# Side-chain replacements in a nanobody against Immunity protein 35

The target is Immunity protein 35 from Streptosporangiaceae, or possibly one domain of it. The binding site lies mostly on beta strands, where tryptophans and other nonpolar side chains sit among polar and charged ones.

Target sequence: MPSAFTQQRLAHLESLAAELPERGLVGRMLGGDDPVLWVWHPGSGRQTIVFATPAKDGWLFLWSPAGQESADDPGHVADSVGKLLGTNP

Starting nanobody: EVQLVESGGGLVQPGGSLTLSCAASGFTFPPGLMAWYRQAPGKKRELVAGVLLDGFTFYMDSVKGRFTISRDNAKNSVYLQMNSLRAEDTAVYYCAAAYSSLSPEDYWGQGTLVTVSS

Here is the predicted structure of the unmutated complex.
């Protein structure tokens, strides 16, 4: 049975993944009970891995190489990841 | 066609080390992800570690600090250095690759057995 953190981590990553298609990004969940989100930009070929982690006042998304933002606004995070990967800002 | 060939498995004592290798061929361009999975008897296949084309690595919590994945794009190879091995690391280890997160198919090797036993 997944733990409460497993369920929350998955829910946050799913919320981010839902924001990706309208920004031209593709996401794929990896890792099962310890999930990460693999994000790819079809136009540029660039990619990153997004993690969700508990923090003092909620949850954070972290992504390679140096991304960090609150999980409270997954649309804003999708914008930030898209800018990193080369969507037209 | 695409082939992934693992090597380096074997029998090792607890606390020991092994290096797994995976030689890839047949890709028309470098895959975006290369990864190691493992499957213990009676369990689902699970991700162990992955490496992206740009060299970024990531690890599942169960192996973090003990395993190191690396990728040599010039040789189309990926490696898994396994240290401080434990009985629960006993599994068949599979090399896997995918072109992108959109790709409908992953490519898999035949597996190499790692047994950690005293």
């Amino acid at each position: 049975m997944p733990s409460a953190f497993t369920q929350q981590r998955l829910a946050h990553l799913e919320s981010l993944a839902a924001e990706l298609p309208e920004r031209g990004l593709v996401g794929r969940m990896l890792g099962g009970d310890d999930p990460v989100l693999w994000v790819w930009h079809p136009g540029s070929g660039r990619q990153t891995i997004v993690f969700a982690t508990p923090a003092k006042d909620g949850w954070l998304f972290l992504w390679s190489p140096a991304g960090q933002e609150s999980a409270d606004d997954p649309g804003h995070v999708a914008d930030s990841v898209g800018k990193l990967l080369g969507t037209n800002p | 066609e695409v082939q992934l060939v693992e090597s380096g498995g074997g029998l090792v004592q607890p606390g020991g080390s092994l290096t797994l290798s995976c030689a890839a061929s047949g890709f028309t361009f470098p895959p975006g992800l290369m990864a190691w999975y493992r499957q213990a008897p009676g369990k689902k296949r699970e991700l162990v570690a992955g490496v992206l084309l740009d060299g970024f690595t990531f690890y599942m919590d169960s192996v973090k600090g003990r395993f190191t994945i690396s990728r040599d794009n010039a040789k189309n190879s990926v490696y898994l250095q396994m240290n401080s091995l434990r009985a629960e690391d006993t599994a068949v280890y599979y090399c896997a690759a995918a072109y992108s997160s959109l790709s409908p198919e992953d490519y898999w090797g035949q597996g190499t057995l790692v047994t950690v036993s005293s």

All structures and outcomes here come from computation, and none from experiment. Numbering is sequential along each chain, without an antibody scheme. Each candidate is built on, and compared with, the running best. Replaced residues always belong to the nanobody, whose binding loops are CDR1, CDR2 and CDR3.

## Gly32 to Ser, Thr57 to Pro, Ser100 to Leu

Problem: Gly32 in CDR1 makes a backbone hydrogen bond to target Gln47, Thr57 in CDR2 has no lasting contact, and Ser100 in CDR3 rests on target Trp40. What happens with Ser, Pro and Leu, respectively?

Solution: Predicted affinity is higher, and this becomes the running best. Ser32 keeps the bond and adds target Trp38, while Leu100 spreads over target Trp38, Trp40, Gly45 and Gln47. Covering the tryptophans may help, but contacts also shift elsewhere, and no single replacement can take the credit.

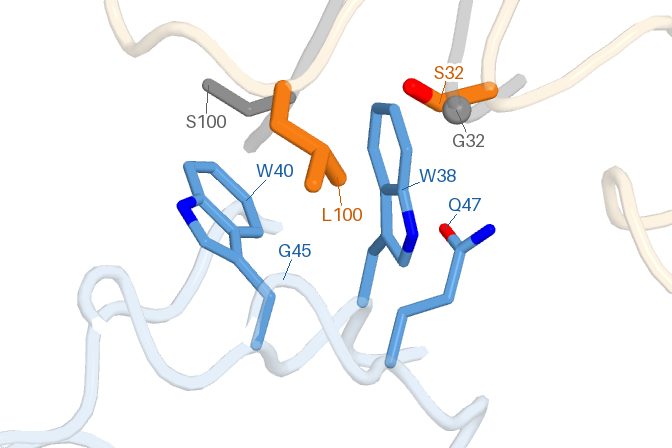
Ser100 to Leu and Gly32 to Ser, with old side chains gray, new ones orange, and target Trp38, Trp40, Gly45 and Gln47 blue. In every panel, a dashed line is a polar contact in that particular model; the discussion ignores those that don't recur across predictions.

## Phe56 to Ser, Leu100 to Lys

Problem: Phe56 in CDR2 touches target Ser64 and Pro65, and Leu100 covers the tryptophan patch. Can polar Ser and Lys take their places?

Solution: The pair is predicted to strengthen binding and is carried forward. Ser56 has no stable contact. Lys100 lies against both tryptophans and hydrogen bonds to the backbone of target Gly45. A carbon chain with a polar tip plausibly suits this patch, though either replacement could be responsible.

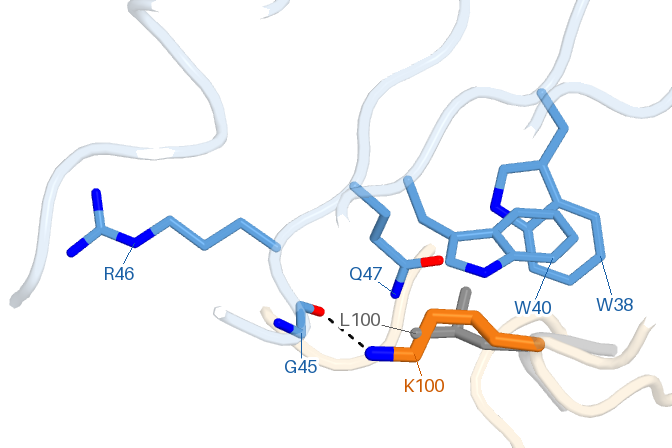
Leu100 to Lys beside target Trp38, Trp40 and Gly45.

## Ser32 to Thr, Leu33 to Gly

Problem: Both CDR1 residues touch target Trp38, and Ser32 also bonds to target Gln47. What follows from branched Thr at 32 and Gly at 33?

Solution: Predicted affinity is far lower, and no reliable bound arrangement emerges. Losing leucine's nonpolar cover of the tryptophan is one possible cause.

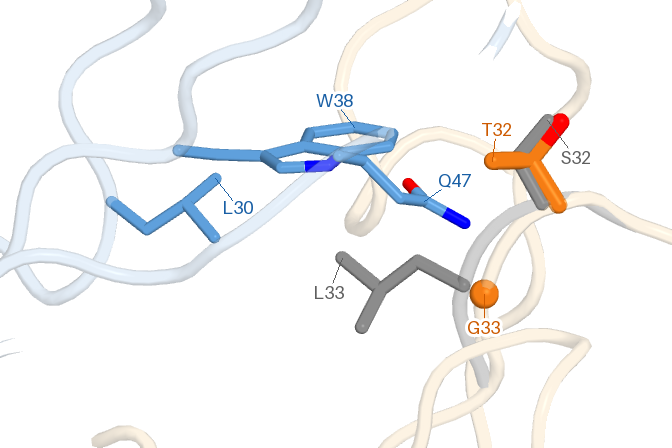
Ser32 to Thr and Leu33 to Gly, overlaid on the earlier pose, with target Leu30, Trp38 and Gln47.

## Lys100 to Gly

Problem: Lys100 contacts target Trp38, Trp40 and Gly45. Does Gly, with no side chain, serve as well?

Solution: The replacement is computed to be unfavorable. Gly100 only grazes the tryptophans and loses the hydrogen bond, suggesting that this position needs a side chain with some reach.

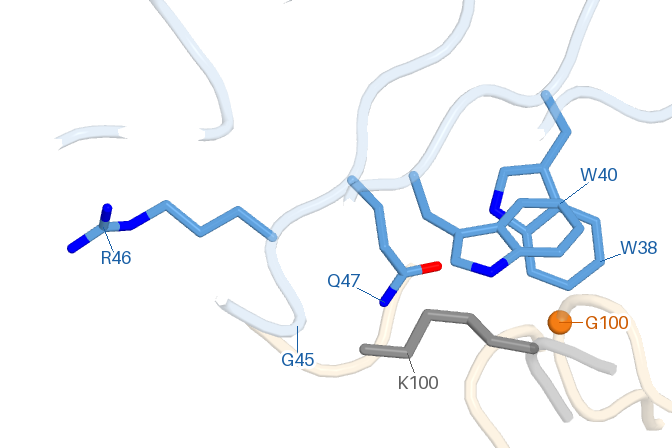
Lys100 to Gly near target Trp38, Trp40 and Gly45.

## Lys100 to Arg

Problem: How does Arg, also long and positive, compare with Lys100 on that same patch?

Solution: Predicted affinity is about the same, so Lys stays. Arg100 retains the tryptophan contacts and the bond to target Gly45, apparently doing the same job.

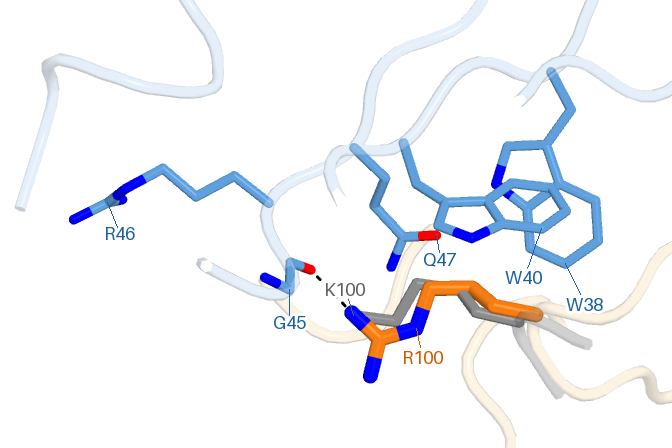
Lys100 to Arg with target Trp38, Trp40 and Gly45.

## Leu33 to Phe, Leu52 to Val

Problem: Leu33 meets target Trp38, while Leu52 in CDR2 lies along target Gln47, Thr48 and Ile49. What if the first grows to Phe and the second shrinks to Val?

Solution: This candidate is expected to be a much weaker binder. Its placement is uncertain, so contacts cannot explain why. Both replacements remain nonpolar, which suggests that shape matters.

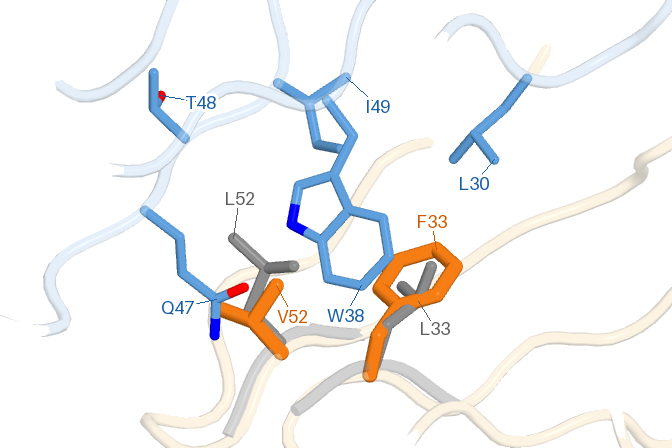
Leu52 to Val and Leu33 to Phe, overlaid on the earlier pose, with target Trp38, Gln47 and Ile49.

## Ser32 to Met, Leu33 to Met, Tyr59 to Trp

Problem: Ser32 and Leu33 sit against target Trp38, and Tyr59 in CDR2 brushes target Phe51. How do Met, Met and Trp fare?

Solution: Together they are predicted to weaken binding greatly. The replaced positions keep their contacts, but nanobody Lys100 loses its bond to target Gly45. Longer CDR1 side chains may disturb CDR3, which shares the patch.

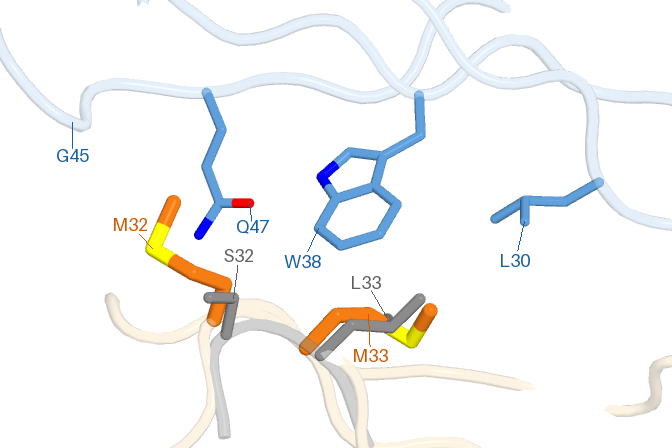
Ser32 to Met and Leu33 to Met near target Leu30, Trp38, Gly45 and Gln47.

## Ser32 to Ala, Lys100 to Glu, Leu102 to Pro

Problem: Ser32 and Lys100 share target Trp38, while Leu102 in CDR3 touches target Val26. What do Ala, a charge-reversing Glu and Pro do?

Solution: Predicted affinity is essentially unchanged, and the running best stands. Ala32 and Pro102 preserve the old contacts. Glu100 keeps both tryptophans without bonding to target Gly45, so positive charge seems dispensable, although the replacements could offset one another.

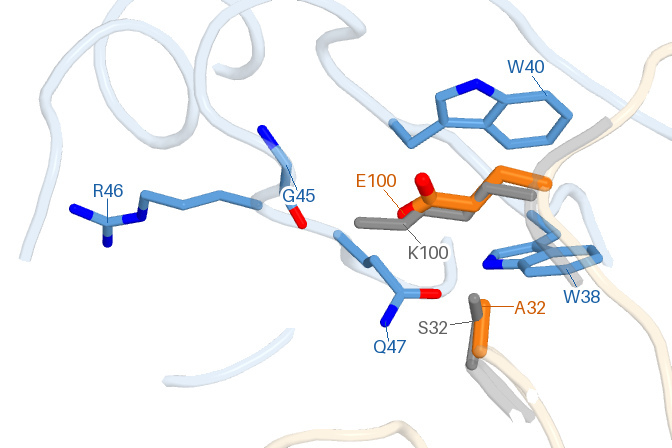
Lys100 to Glu and Ser32 to Ala with target Trp38, Trp40 and Gln47.

## Leu52 to Tyr, Ser101 to Asp

Problem: Leu52 lies along the target strand from Gln47 to Ile49, and Ser101 in CDR3 skims target Trp40. What comes of Tyr and Asp here?

Solution: The combination is computed to be strongly unfavorable, with no dependable model of the complex. The ring may crowd the strand, or the new charge may be costly to bury.

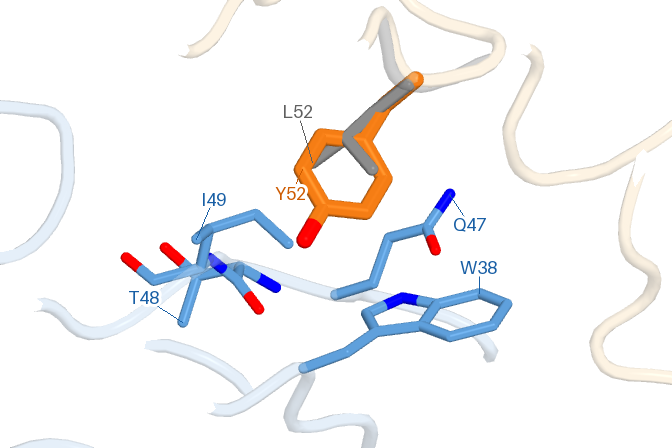
Leu52 to Tyr, overlaid on the earlier pose, with target Trp38, Gln47, Thr48 and Ile49.

## Lys100 to His

Problem: Lys100 spans target Trp38 and Trp40 and bonds to target Gly45. How does the compact ring of His compare?

Solution: This candidate is expected to be a stronger binder and becomes the running best. His100 touches all those residues plus target Gln47, its new hydrogen-bond partner. Its ring probably suits the aromatic surface while offering a nitrogen to the glutamine.

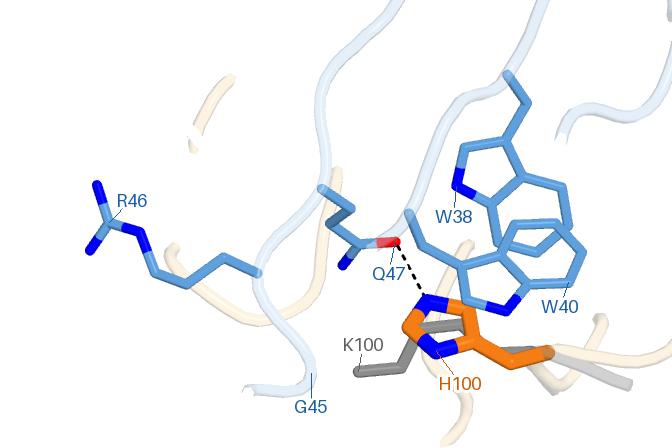
Lys100 to His among target Trp38, Trp40, Gly45 and Gln47.

## Ser101 to Asn, Asp106 to Tyr

Problem: Ser101 lightly touches target Arg28 and Trp40, and Asp106 in CDR3 forms a salt bridge with that arginine. What is the effect of Asn and Tyr?

Solution: Predicted affinity is much lower, and the nanobody cannot be placed with confidence. Neutral Tyr cannot make the salt bridge, though Asn101 may also contribute.

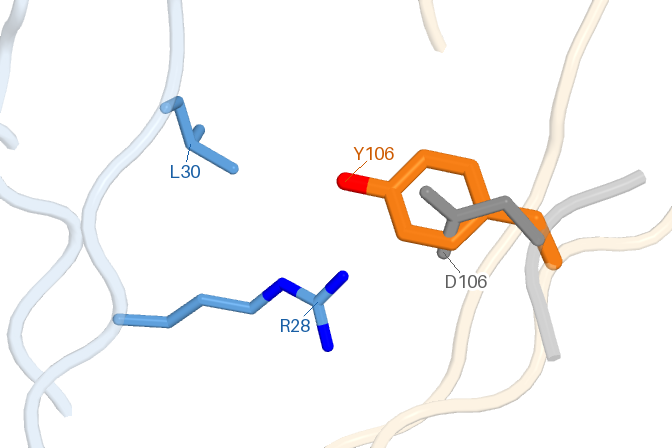
Asp106 to Tyr beside target Arg28 and Leu30.

## Tyr59 to Leu

Problem: Tyr59 makes glancing contact with target Phe51. Does trading its ring for Leu matter?

Solution: Predicted binding stays level, and Tyr is retained. Leu59 is just as peripheral, which probably explains the tolerance.

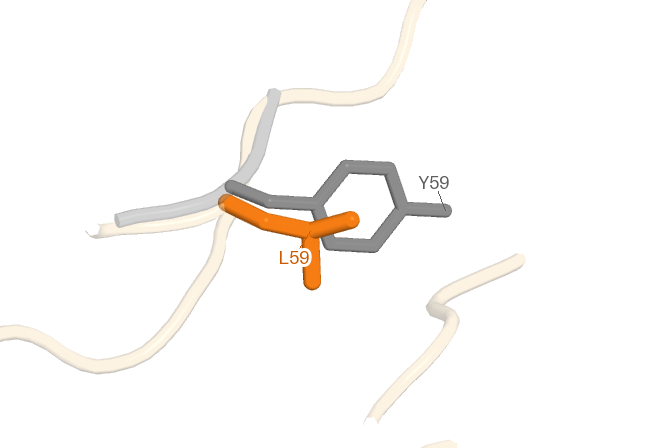
Tyr59 to Leu, with no target residue near enough to draw.

## His100 to Gln

Problem: His100 covers the tryptophan patch and hydrogen bonds to target Gln47. What happens with the amide of Gln?

Solution: Computed affinity is similar, and His stays. Gln100 contacts both tryptophans and bonds to target Gln47 and the Gly45 backbone. Packing combined with that Gln47 bond may matter more than having a ring.

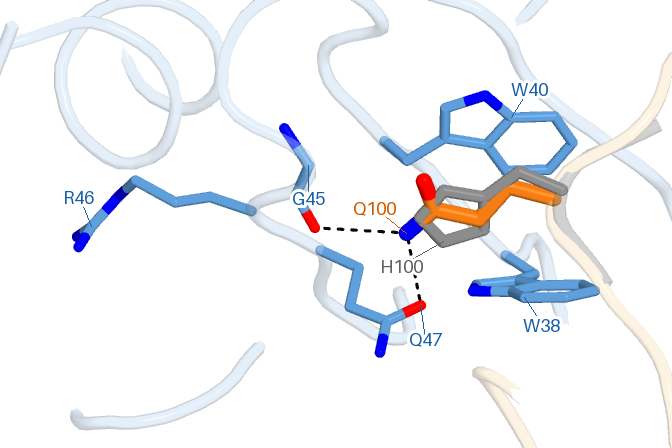
His100 to Gln with target Trp38, Trp40, Gly45 and Gln47.

## Tyr99 to Met

Problem: Tyr99 in CDR3 sits at the fringe of target Trp38. Does flexible Met make a difference?

Solution: The replacement is computed to be about neutral and is not kept. Met99 also scarcely reaches the tryptophan, so neither side chain seems to add much there.

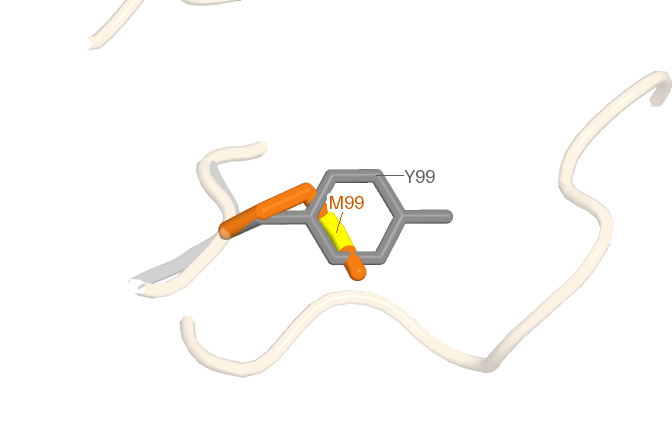
Tyr99 to Met, with no target residue within drawing range.

## Tyr59 to Asn, Tyr99 to Glu, Asp106 to Thr

Problem: The tyrosines graze target Phe51 and Trp38, while Asp106 pairs with target Arg28. How do Asn, Glu and Thr perform?

Solution: They are predicted to weaken binding sharply. Positions 59 and 99 remain marginal, and Thr106 offers the arginine only a hydrogen bond. The lost charge pairing is a likely cause, but it is not tested alone.

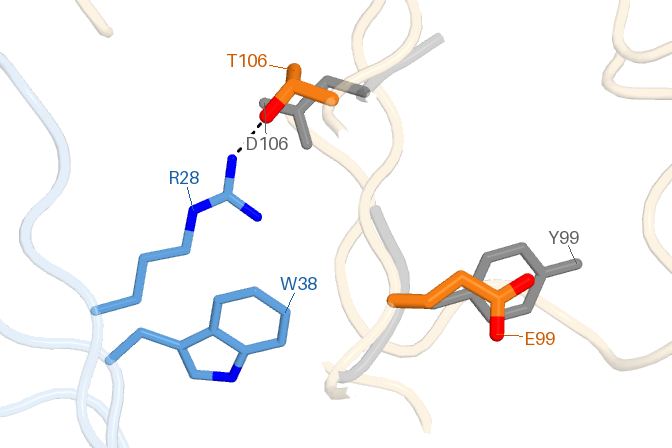
Asp106 to Thr and Tyr99 to Glu near target Arg28 and Trp38.

## Ser101 to Phe

Problem: Ser101 just reaches target Arg28 and Trp40. What does a large Phe ring do there?

Solution: Predicted affinity is far lower. Phe101 hardly engages target Trp40, while neighboring His100 loses its contact with target Gly45 and its bond to target Gln47. The bulk probably displaces the loop.

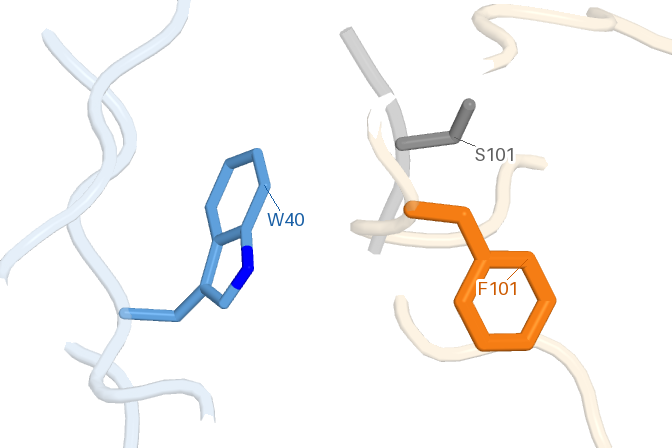
Ser101 to Phe beside target Trp40.

## Leu33 to Met, His100 to Tyr, Ser101 to Ile

Problem: Leu33 touches target Trp38, His100 links the tryptophans to target Gln47, and Ser101 skims target Arg28 and Trp40. What about Met, Tyr and Ile?

Solution: A much weaker binder is expected. Met33 adds target Leu30, and Ile101 spreads across target Val26 to Arg28 and Trp38 to Trp40, but Tyr100 retains only target Trp40. The added packing may not repay what position 100 loses.

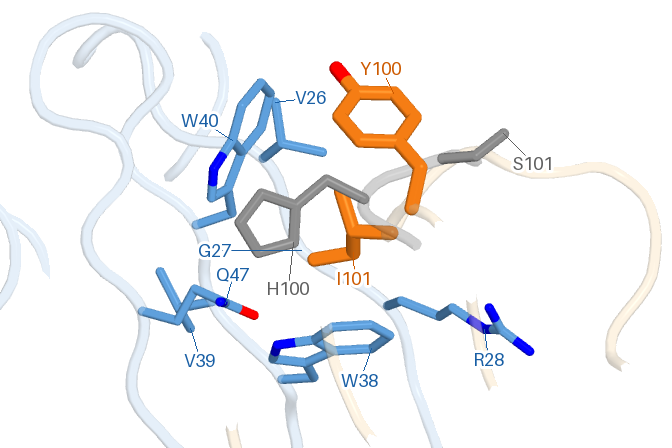
His100 to Tyr and Ser101 to Ile with target Val26, Arg28, Trp38, Trp40 and Gln47.

## Phe58 to Tyr, His100 to Phe, Asp106 to Tyr

Problem: Phe58 in CDR2 rests on target Ile49 and Phe51, His100 bonds to target Gln47, and Asp106 pairs with target Arg28. How do Tyr, Phe and Tyr compare?

Solution: The set is computed to be highly unfavorable and yields no trustworthy pose. Phe100 has no side-chain hydrogen-bonding group and Tyr106 has no charge, but their effects cannot be separated from that of Tyr58.

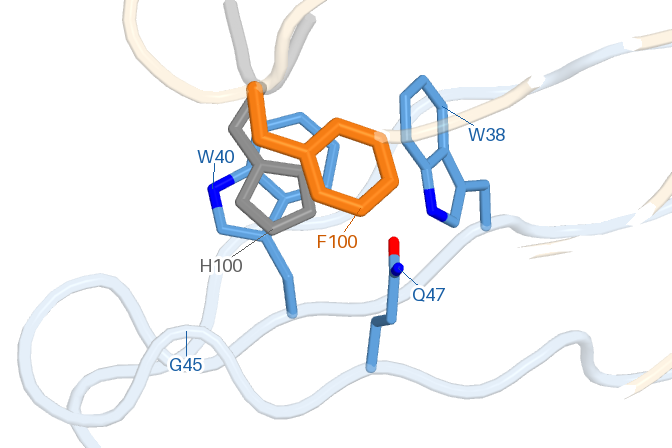
His100 to Phe, overlaid on the earlier pose, with target Trp38, Trp40, Gly45 and Gln47.

## The resulting nanobody and what the target wants

The best design overall carries Gly32 to Ser, Phe56 to Ser, Thr57 to Pro and Ser100 to His. Its predicted affinity is far higher than that of the start, and its interface is modelled with confidence.

Final nanobody: EVQLVESGGGLVQPGGSLTLSCAASGFTFPPSLMAWYRQAPGKKRELVAGVLLDGSPFYMDSVKGRFTISRDNAKNSVYLQMNSLRAEDTAVYYCAAAYHSLSPEDYWGQGTLVTVSS

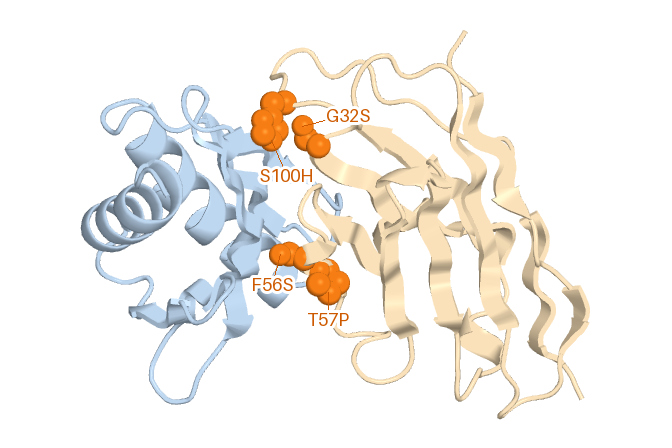
The whole final complex, with the target pale blue, the nanobody pale orange and side chains that differ from the start as orange spheres.

The predictions favor a side chain at nanobody position 100 that covers target Trp38 and Trp40 while hydrogen bonding to target Gln47, as His and Gln do. They also favor a small residue at 101. Positions 59 and 99 are looser, accepting Leu and Met, respectively.

Less directly, combined replacements support Ser or Ala at 32 and Leu33 against target Trp38, Leu52 and Phe58 around target Ile49, and Asp106 opposite target Arg28. The framework adds untested contacts: Lys44 forms a salt bridge with target Asp33, Leu47 meets target Gly31, and Met60 touches target Asp34 and Val36.

The predictions argue against Gly at 100 and Phe at 101, and suggest caution in reshaping the leucines at 33 and 52 or removing the charge at 106. Extra bulk appears to be a poor trade when it costs the polar contacts around the tryptophans.